The target was mycothiol-dependent maleylpyruvate isomerase from Micrococcales, and the binder was an 88-residue minibinder. Every binding effect described here was predicted by computation, not measured in a laboratory, and the structures were modelled too.

Target sequence: MVARHDLVTDPDLRLALLLARRGTSHFGRKLNELRDVDLDGPSRISGWSRRHVVAHAAYQARALVRLAEAAGVESRMYPPPAAQDELIAFGATLAPQALRNLFAHSAVHLDVQWRDTTPETWRNTLVLPDGGELPLADTVWFRAHEVWIHAVDLDNGARFEELPGQIAEYCPPGGRRILACTDNGPAPMARP

Starting binder sequence: MTFYIDTEGYSPEVILFEIMLDLFEEYYFRGGSLTPKKAYDLLRNGRVDEEDGNLILKVEEFSFVIPPEVAEEFRKFLEEKLGKDFSR

In silico complex, binder last:
């Protein structure tokens, strides 16, 4: 059965959804081009293998699903940094095919969650661990940025200069505040 | 405490990821933490029951309900991953 169209009418959010979906496909293509043995190699994130980058991208999708499910109830369900580190470390131990499946399934689950999110829910705000506030809709921009940036982090030919302009303007290369705020990996300054 | 695992379209690896997510988060929210090694040790010390075709994975005070359509596949995957026979 074909899924219904997103319930979103806001042009900025629709653009974010499009860019997140294209970025997910872009990340997926760069991941698919890697051989299983290449996954053990270093990523562009200091201290992380490519396995860690993939596990992080997958965990993030699951975390964003939980945020969307909990929107309007309680945003404190977002995991603390140590729990994120443990999950990323676990994901990095998976066999190559399992890790690839984890990313693919997590990304699809997030996309479905967004398609099912109501306009009322999109207007809710979330409280970040640093005390800042983020409209739920901004998590789509956050994800779009993350998948495009992490495609570069895979160190398989994608470059920062190739980012869509809207992504580059939202989160300039090498200085992403969101990455530092989420504690999901090395600060942007650790990238080459 | 009981978790009902969403298995729509998920492989056994993703189901295990969901269980790990729940375990790590619950330990952290209760003031503790787990490493992957400790989490695997907890799973190895856990047990499996069946109710109405569901696989019920019991780990300390936690129960994870895996629905019938994926229960056998997940059980086999988990036994191989842990090196354990839950049928005993």
């Amino acid at each position: 059965m074909v899924a219904r169209h997103d319930l979103v009418t806001d042009p900025d959010l629709r653009l974010a959804l499009l860019l997140a979906r294209r970025g997910t496909s872009h990340f997926g293509r760069k991941l698919n081009e890697l051989r299983d043995v290449d996954l053990d190699g270093p990523s562009r994130i200091s201290g992380w293998s490519r396995r860690h980058v993939v596990a992080h991208a997958a965990y993030q999708a699951r975390a964003l699903v939980r945020l969307a499910e909990a929107a309007g109830v309680e945003s404190r369900m977002y995991p603390p940094p140590a729990a994120q580190d443990e999950l990323i470390a676990f994901g990095a131990t998976l066999a190559p095919q399992a890790l690839r499946n984890l990313f693919a399934h997590s990304a699809v689950h997030l996309d479905v969650q967004w398609r099912d999110t109501t306009p009322e829910t999109w207007r809710n705000t979330l409280v970040l661990p640093d005390g800042g506030e983020l409209p739920l809709a901004d998590t789509v921009w956050f994800r779009a940025h993350e998948v495009w940036i992490h495609a570069v982090d895979l160190d398989n030919g994608a470059r920062f200069e190739e980012l869509p302009g809207q992504i580059a303007e939202y989160c300039p290369p090498g200085g992403r505040r969101i990455l530092a705020c989420t504690d999901n990996g090395p600060a942007p300054m650790a990238r080459p | 405490m009981t978790f009902y695992i969403d298995t729509e379209g998920y492989s056994p690896e993703v189901i295990l990821f969901e269980i790990m997510l729940d375990l790590f988060e619950e330990y952290y929210f209760r003031g503790g933490s787990l490493t992957p090694k400790k989490a695997y040790d907890l799973l190895r010390n856990g047990r499996v029951d069946e109710e109405d075709g569901n696989l019920i994975l019991k780990v300390e005070e936690f129960s994870f309900v895996i629905p019938p359509e994926v229960a056998e596949e997940f059980r086999k995957f988990l036994e191989e991953k842990l090196g354990k026979d839950f049928s005993r």

In the starting model, the binder's first helix did most of the work. Its F17 sat among the target's Y59, R62, L87, F90 and L102, with L16, M20 and F24 also against F90. Acidic binder residues E18, D22 and E25 faced the target's arginines, R62 and R66. Further along the helix, Y28 and F29 reached the target's P80. Before the helix, Y10 met H109, and from the second helix P36 and Y40 touched F90.

## Step 1: L21->A

Binder residue L21, in the middle of helix 1, lay against the target's R66 and L87. The change cut its side chain down to a single methyl group.

The modelled interface improved greatly, and A21 was carried forward. Alanine touched R62 and L87, while the neighbouring D22 gained a salt bridge with R62 and E25 a hydrogen bond to Y59. A likely reason is that less bulk at 21 let the acidic neighbours engage the target better.

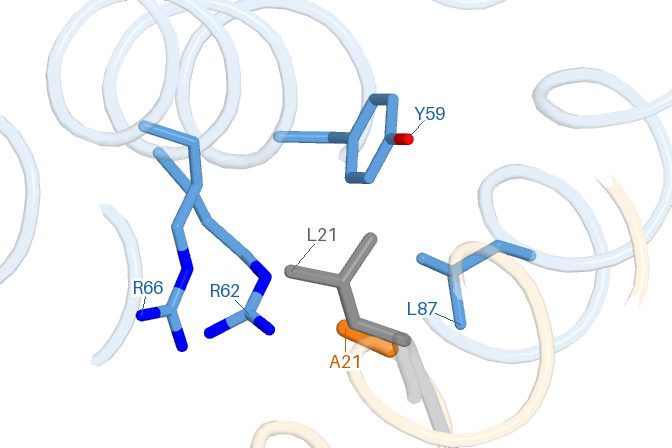
Close-up of L21->A, with the old side chain in gray, the new one in orange, and the target's Y59, R62, R66 and L87 in blue. In every panel, a dashed line is a polar contact in that particular model; the text counts only contacts that most of the models share.

## Step 2: F17->W

In the incumbent, F17 of helix 1 packed against the target's Y59, L87, F90, G91 and L102. The change put a larger aromatic ring in the same place.

This variant was predicted to bind worse, so F17 stayed. W17 gained contact with R62 and a hydrogen bond to the backbone of L87, but lost G91, and the binder's E25 no longer packed on Y59. Perhaps the pocket suited the smaller ring better; the contacts alone do not settle it.

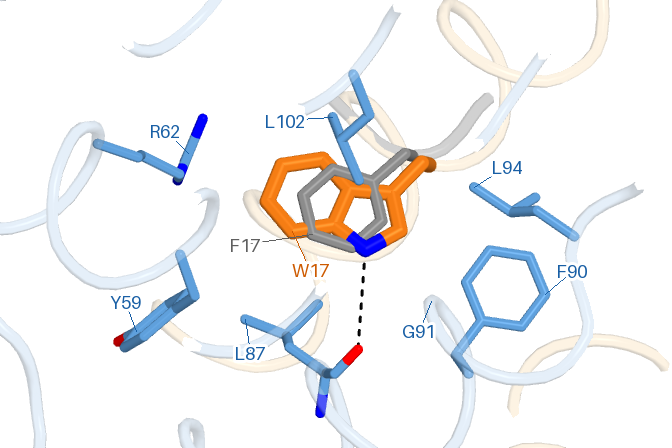
Close-up of F17->W beside the target's Y59, R62, L87, F90, G91, L94 and L102.

## Step 3: A21->E and E25->S

Two helix 1 positions changed. A21 touched the target's R62 and L87; E25 made a hydrogen bond and packing contact with Y59 and a salt bridge with R62.

The modelled interface deteriorated, and neither change was kept. E21 formed salt bridges with R62 and R66, but S25 managed only a slight contact with P79, and the binder's D22 and E26 lost their salt bridges to R62 and R76. The added acid seems to have replaced existing charge pairs rather than adding to them.

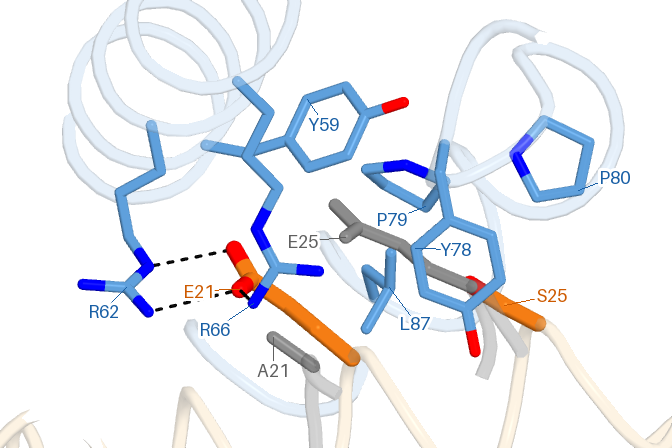
Close-up of A21->E and E25->S with the target's Y59, R62, R66, Y78, P79, P80 and L87.

## Step 4: V14->Q and E18->L

V14, near the start of helix 1, packed on the target's A98 and L102. One turn on, E18 held a salt bridge with R62. The pair of changes made the first position polar and the second greasy.

Together they were predicted to bind much worse, and the incumbent stood. Q14 kept its neighbours, added N101 and made a hydrogen bond to the backbone of A98, whereas L18 merely packed on R62. Losing a negative charge opposite an arginine is a plausible cause, though the two changes were not separated.

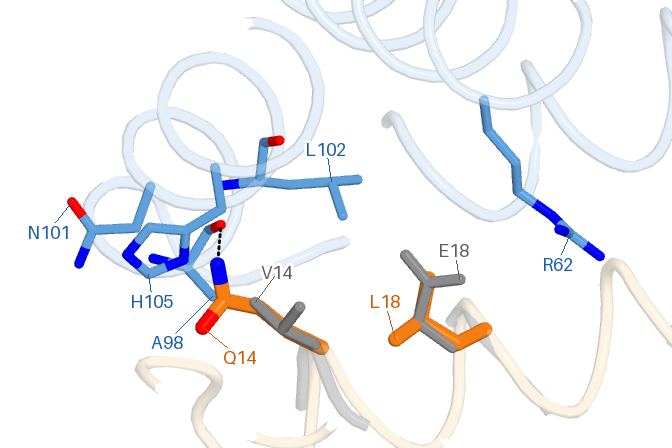
Close-up of V14->Q and E18->L with the target's R62, A98, N101, L102 and H105.

## Step 5: L16->F, D22->L and Y28->F

All three positions lie on helix 1. L16 packed on the target's F90, D22 paired with both R62 and R66, and Y28 rested on P80 and A83.

The modelled interface deteriorated sharply, and all three were dropped. F16 still met F90, and F28 touched M77 and P80, but L22 had only faint contact with the two arginines. An uncharged side chain there could not replace the aspartate's salt bridges, which probably contributed.

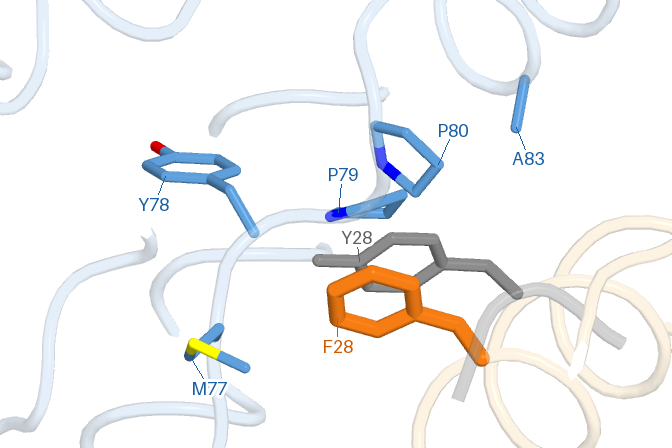
Close-up of the Y28->F part of this step, with the target's M77, Y78, P79, P80 and A83.

## Step 6: Y10->N, F17->M and E18->V

Y10, in the loop before helix 1, packed on the target's H105. F17 filled its place around F90, and E18 paired with R62. Here all three were replaced at once.

A large drop in predicted binding followed, so the incumbent was unchanged. The model gave no trustworthy placement of the binder, leaving no new contacts to interpret. The result counts against the combination without showing which member mattered.

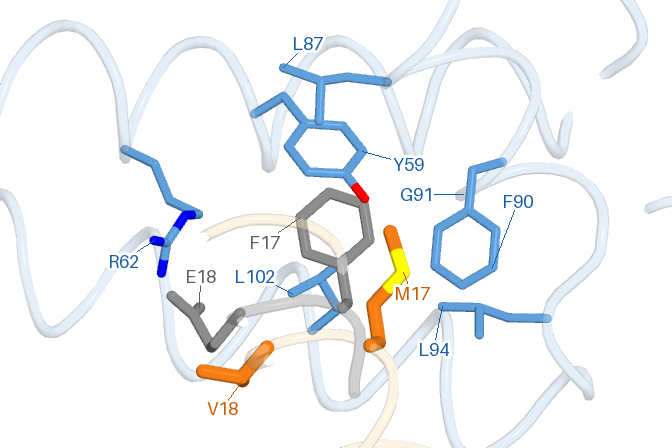
Close-up of F17->M and E18->V near the target's Y59, R62, L87, F90, G91, L94 and L102.

## Step 7: L16->A, A21->S and F29->V

Three more helix 1 residues were altered. L16 packed on the target's F90, A21 on R62 and L87, and F29 on R76.

This version was predicted to bind far worse and was set aside. Again the binder could not be placed reliably, so the contacts offer no explanation, and blame cannot be divided among the three.

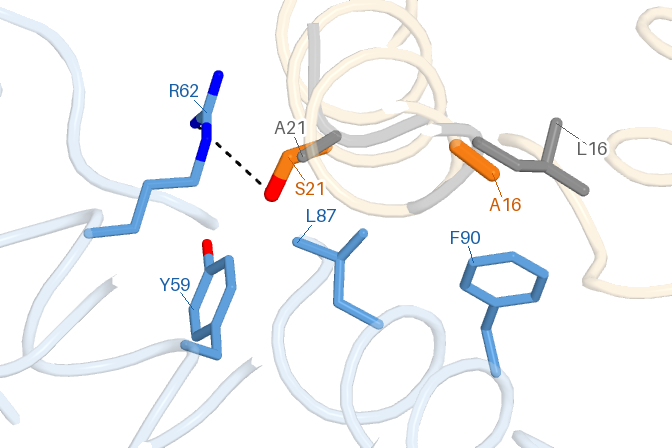
Close-up of A21->S and L16->A with the target's Y59, R62, L87 and F90.

## Step 8: E8->D, F17->M and P36->A

E8, in the loop, had only a marginal contact with the target's H105. F17 held its cluster of Y59, L87, F90, G91 and L102, and P36 of helix 2 packed on E86.

The modelled interface became much worse, and nothing was carried forward. D8 touched nothing consistently, A36 only grazed E86, and M17 kept F90 and L102, gained L94, and lost the rest. The binder's E25 also lost Y59. Methionine has no aromatic ring to offer this cluster, a possible factor among the three changes.

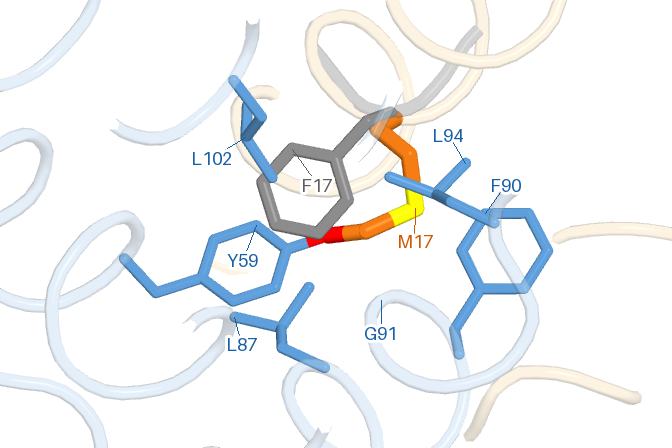
Close-up of F17->M with the target's Y59, L87, F90, G91, L94 and L102.

## Step 9: Y10->Q and F17->W

The tryptophan from step 2 returned at 17, this time with a second change, at Y10, which packed on the target's H105.

Predicted binding fell heavily, and the incumbent remained. Q10 still packed on H105 and made a hydrogen bond to it; W17 touched Y59, R62, F90 and L102. Since W17 alone had brought a smaller loss against the same incumbent, Y10->Q appears to have added to the harm, perhaps because an aromatic ring suits this spot better than an amide.

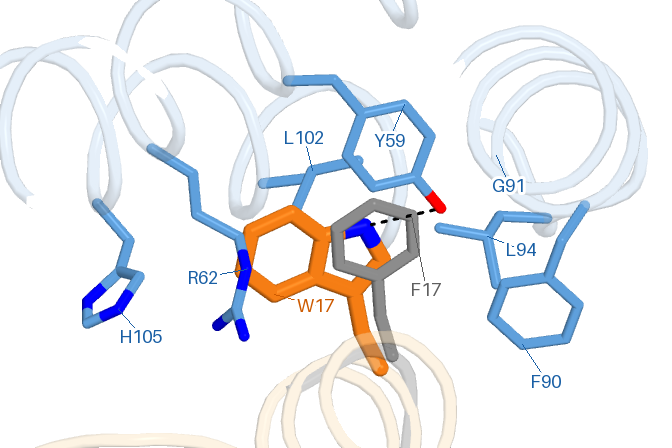
Close-up of F17->W with the target's Y59, R62, F90, G91, L94, L102 and H105.

## Step 10: Y28->W, F29->S and P36->L

Near the end of helix 1, Y28 packed on the target's P80 and A83, and F29 on R76. P36, on helix 2, packed on E86.

The modelled interface improved, and W28, S29 and L36 joined A21 in the incumbent. W28 spread over P79, P80 and A83. L36 packed on F90, and its backbone made a hydrogen bond to E86. S29 had no steady contact. More nonpolar contact at 28 and 36 may explain the gain, but the three were never tested apart.

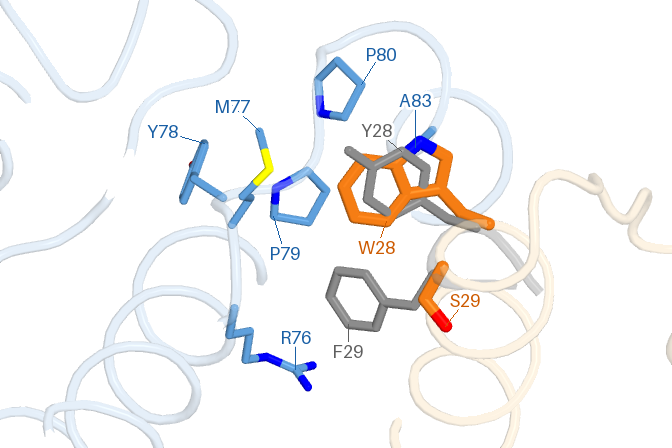
Close-up of Y28->W and F29->S with the target's R76, M77, Y78, P79, P80 and A83.

## Step 11: E13->Y

At the start of helix 1, the side chain of E13 made a hydrogen bond to the backbone of the target's A95 and packed on A98. The change swapped this acid for a bulky aromatic.

On its own, it was predicted to bind far worse, and E13 was retained. Y13 packed on L94 but lost both earlier contacts. The missing hydrogen bond is the likeliest reason.

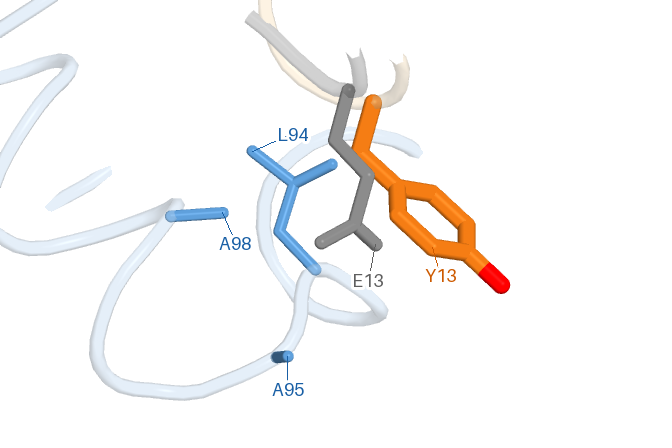
Close-up of E13->Y with the target's L94, A95 and A98.

## Step 12: Y10->W, L16->V and E18->K

Y10 packed on the target's H105, L16 on F90, and E18 formed a salt bridge with R62. The last change reversed a charge.

The variant was predicted to bind worse, and the incumbent held. W10 and V16 kept their partners, while K18 had little contact with R62. Two positive charges repel, so lysine was probably a poor match there.

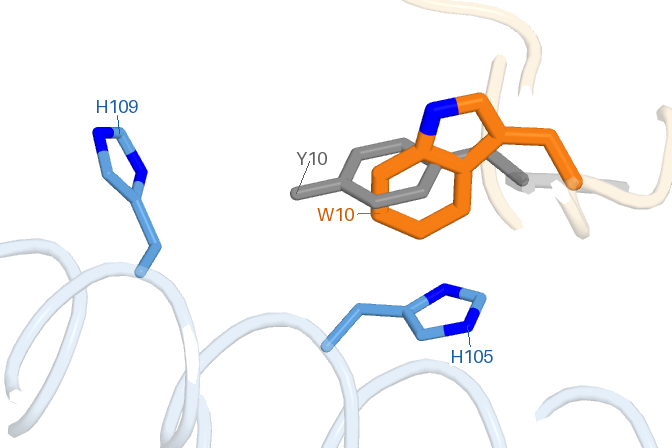
Close-up of Y10->W with the target's H105 and H109.

## Step 13: E13->Q, E25->D and L36->A

E13 bonded to the backbone of the target's A95 and packed on A98. E25 met Y59 and R62, and L36 packed on F90 while its backbone bonded to E86. The changes trimmed or neutralised these side chains.

The modelled interface deteriorated, and all three were rejected. Q13 kept its contacts, and D25 kept its hydrogen bond to Y59 and salt bridge with R62 but lost packing on Y59. A36 kept the backbone bond but not F90. The shorter side chains at 25 and 36 probably gave up useful packing.

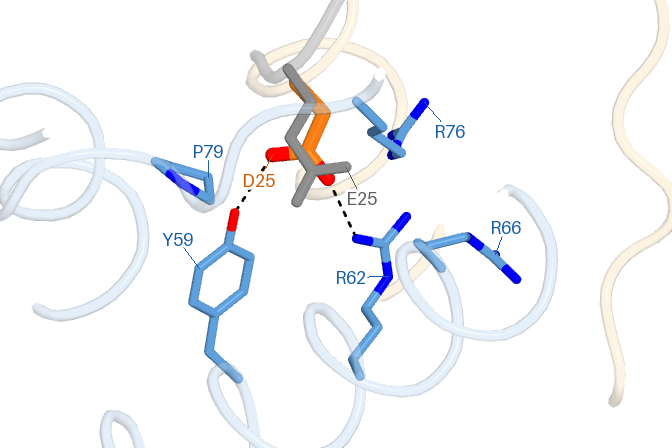
Close-up of E25->D with the target's Y59, R62, R66, R76 and P79.

## Step 14: E13->Y and F24->Y

The tyrosine of step 11 was tried again at 13, now with F24->Y. F24, on helix 1, packed on the target's E86 and L87.

The pair was predicted to bind much worse and was not adopted. Y24 kept both partners; Y13 packed on A98 but again lacked the bond to A95. Because E13->Y had already proved costly alone in the model, this step says little about F24->Y.

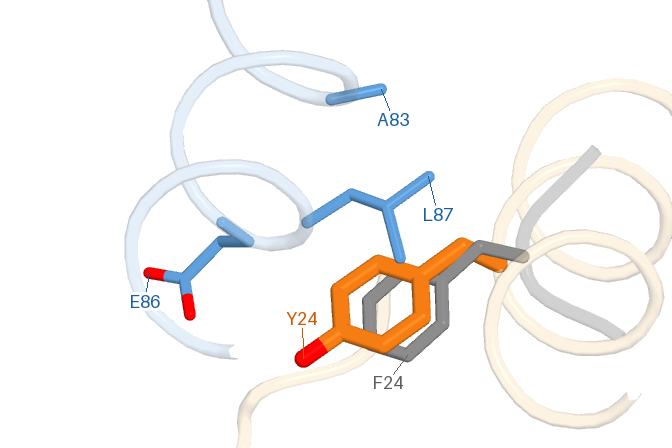
Close-up of F24->Y with the target's A83, E86 and L87.

## Step 15: E18->H and W28->L

E18 held its salt bridge with the target's R62, and W28 covered P79, P80 and A83. Both were replaced by smaller side chains.

Predicted binding improved, and H18 and L28 entered the incumbent. H18 made a hydrogen bond to R62, and L28 kept all of tryptophan's partners while adding M77. Leucine's nonpolar side chain suits that patch, although the two effects cannot be separated.

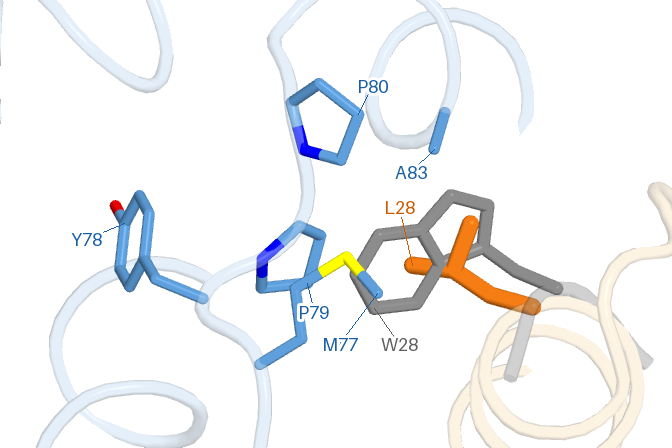
Close-up of W28->L with the target's M77, Y78, P79, P80 and A83.

## Step 16: A21->S and L28->V

A21 packed on the target's R62 and L87, and L28 on M77, P79, P80 and A83. Each change was small in size.

The modelled interface deteriorated badly, and the incumbent survived. S21 made a hydrogen bond to R62 but lost L87, and V28 had no lasting contact. The binder's E13 also lost its bond to A95, and E25 its salt bridge with R62. Shorter valine may have left the nonpolar patch uncovered.

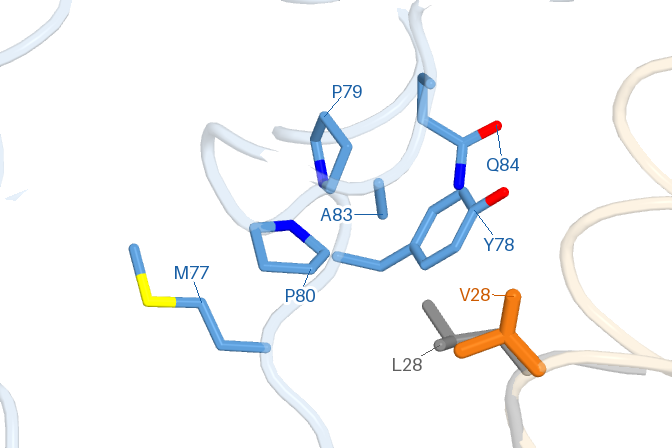
Close-up of L28->V with the target's M77, Y78, P79, P80, A83 and Q84.

## The final design

The incumbent after step 15 was the overall best, predicted to bind far better than the start. It carried E18->H, L21->A, Y28->L, F29->S and P36->L.

Final binder sequence: MTFYIDTEGYSPEVILFHIMADLFEEYLSRGGSLTLKKAYDLLRNGRVDEEDGNLILKVEEFSFVIPPEVAEEFRKFLEEKLGKDFSR

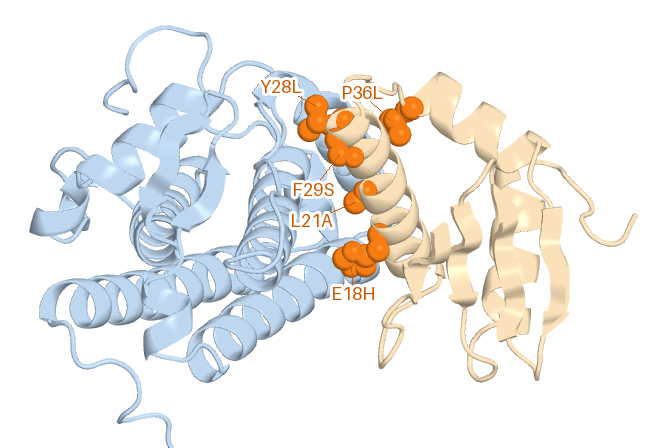
The whole final complex, with the target in pale blue, the binder in pale orange, and the side chains that differ from the start as orange spheres.

## What this target wants from a binder

The predictions favored a helix that sets an aromatic ring among the target's Y59, F90, G91 and L102. Phenylalanine at 17 served best: tryptophan was worse alone, and methionine appeared only in losing combinations. Beside it, position 21 wanted to be small and nonpolar. Alanine brought a large gain alone, while glutamate and serine lost in company.

Around R62, the predictions favored acids at 22 and 25, and a side chain at 18 that could pair with the arginine, whether glutamate or histidine. Leucine, valine and lysine at 18 all came in losing sets. Glutamate at 13, bonded to the backbone of A95, is best kept; tyrosine there was very costly alone.

Position 28 favored a nonpolar side chain broad enough to cover P79, P80 and A83. Leucine and tryptophan were in winning sets, valine and phenylalanine in losing ones. Leucine at 36, against F90, looked useful but was never isolated. Y10, V14 and L16 are sensibly left alone, since every set that altered them lost, though only Y10->Q has a comparison pointing to its own harm.

The main things to avoid are bulk or polarity at 21, lost charge pairs near R62, and a new hydrogen bond bought at the expense of well-packed nonpolar contacts.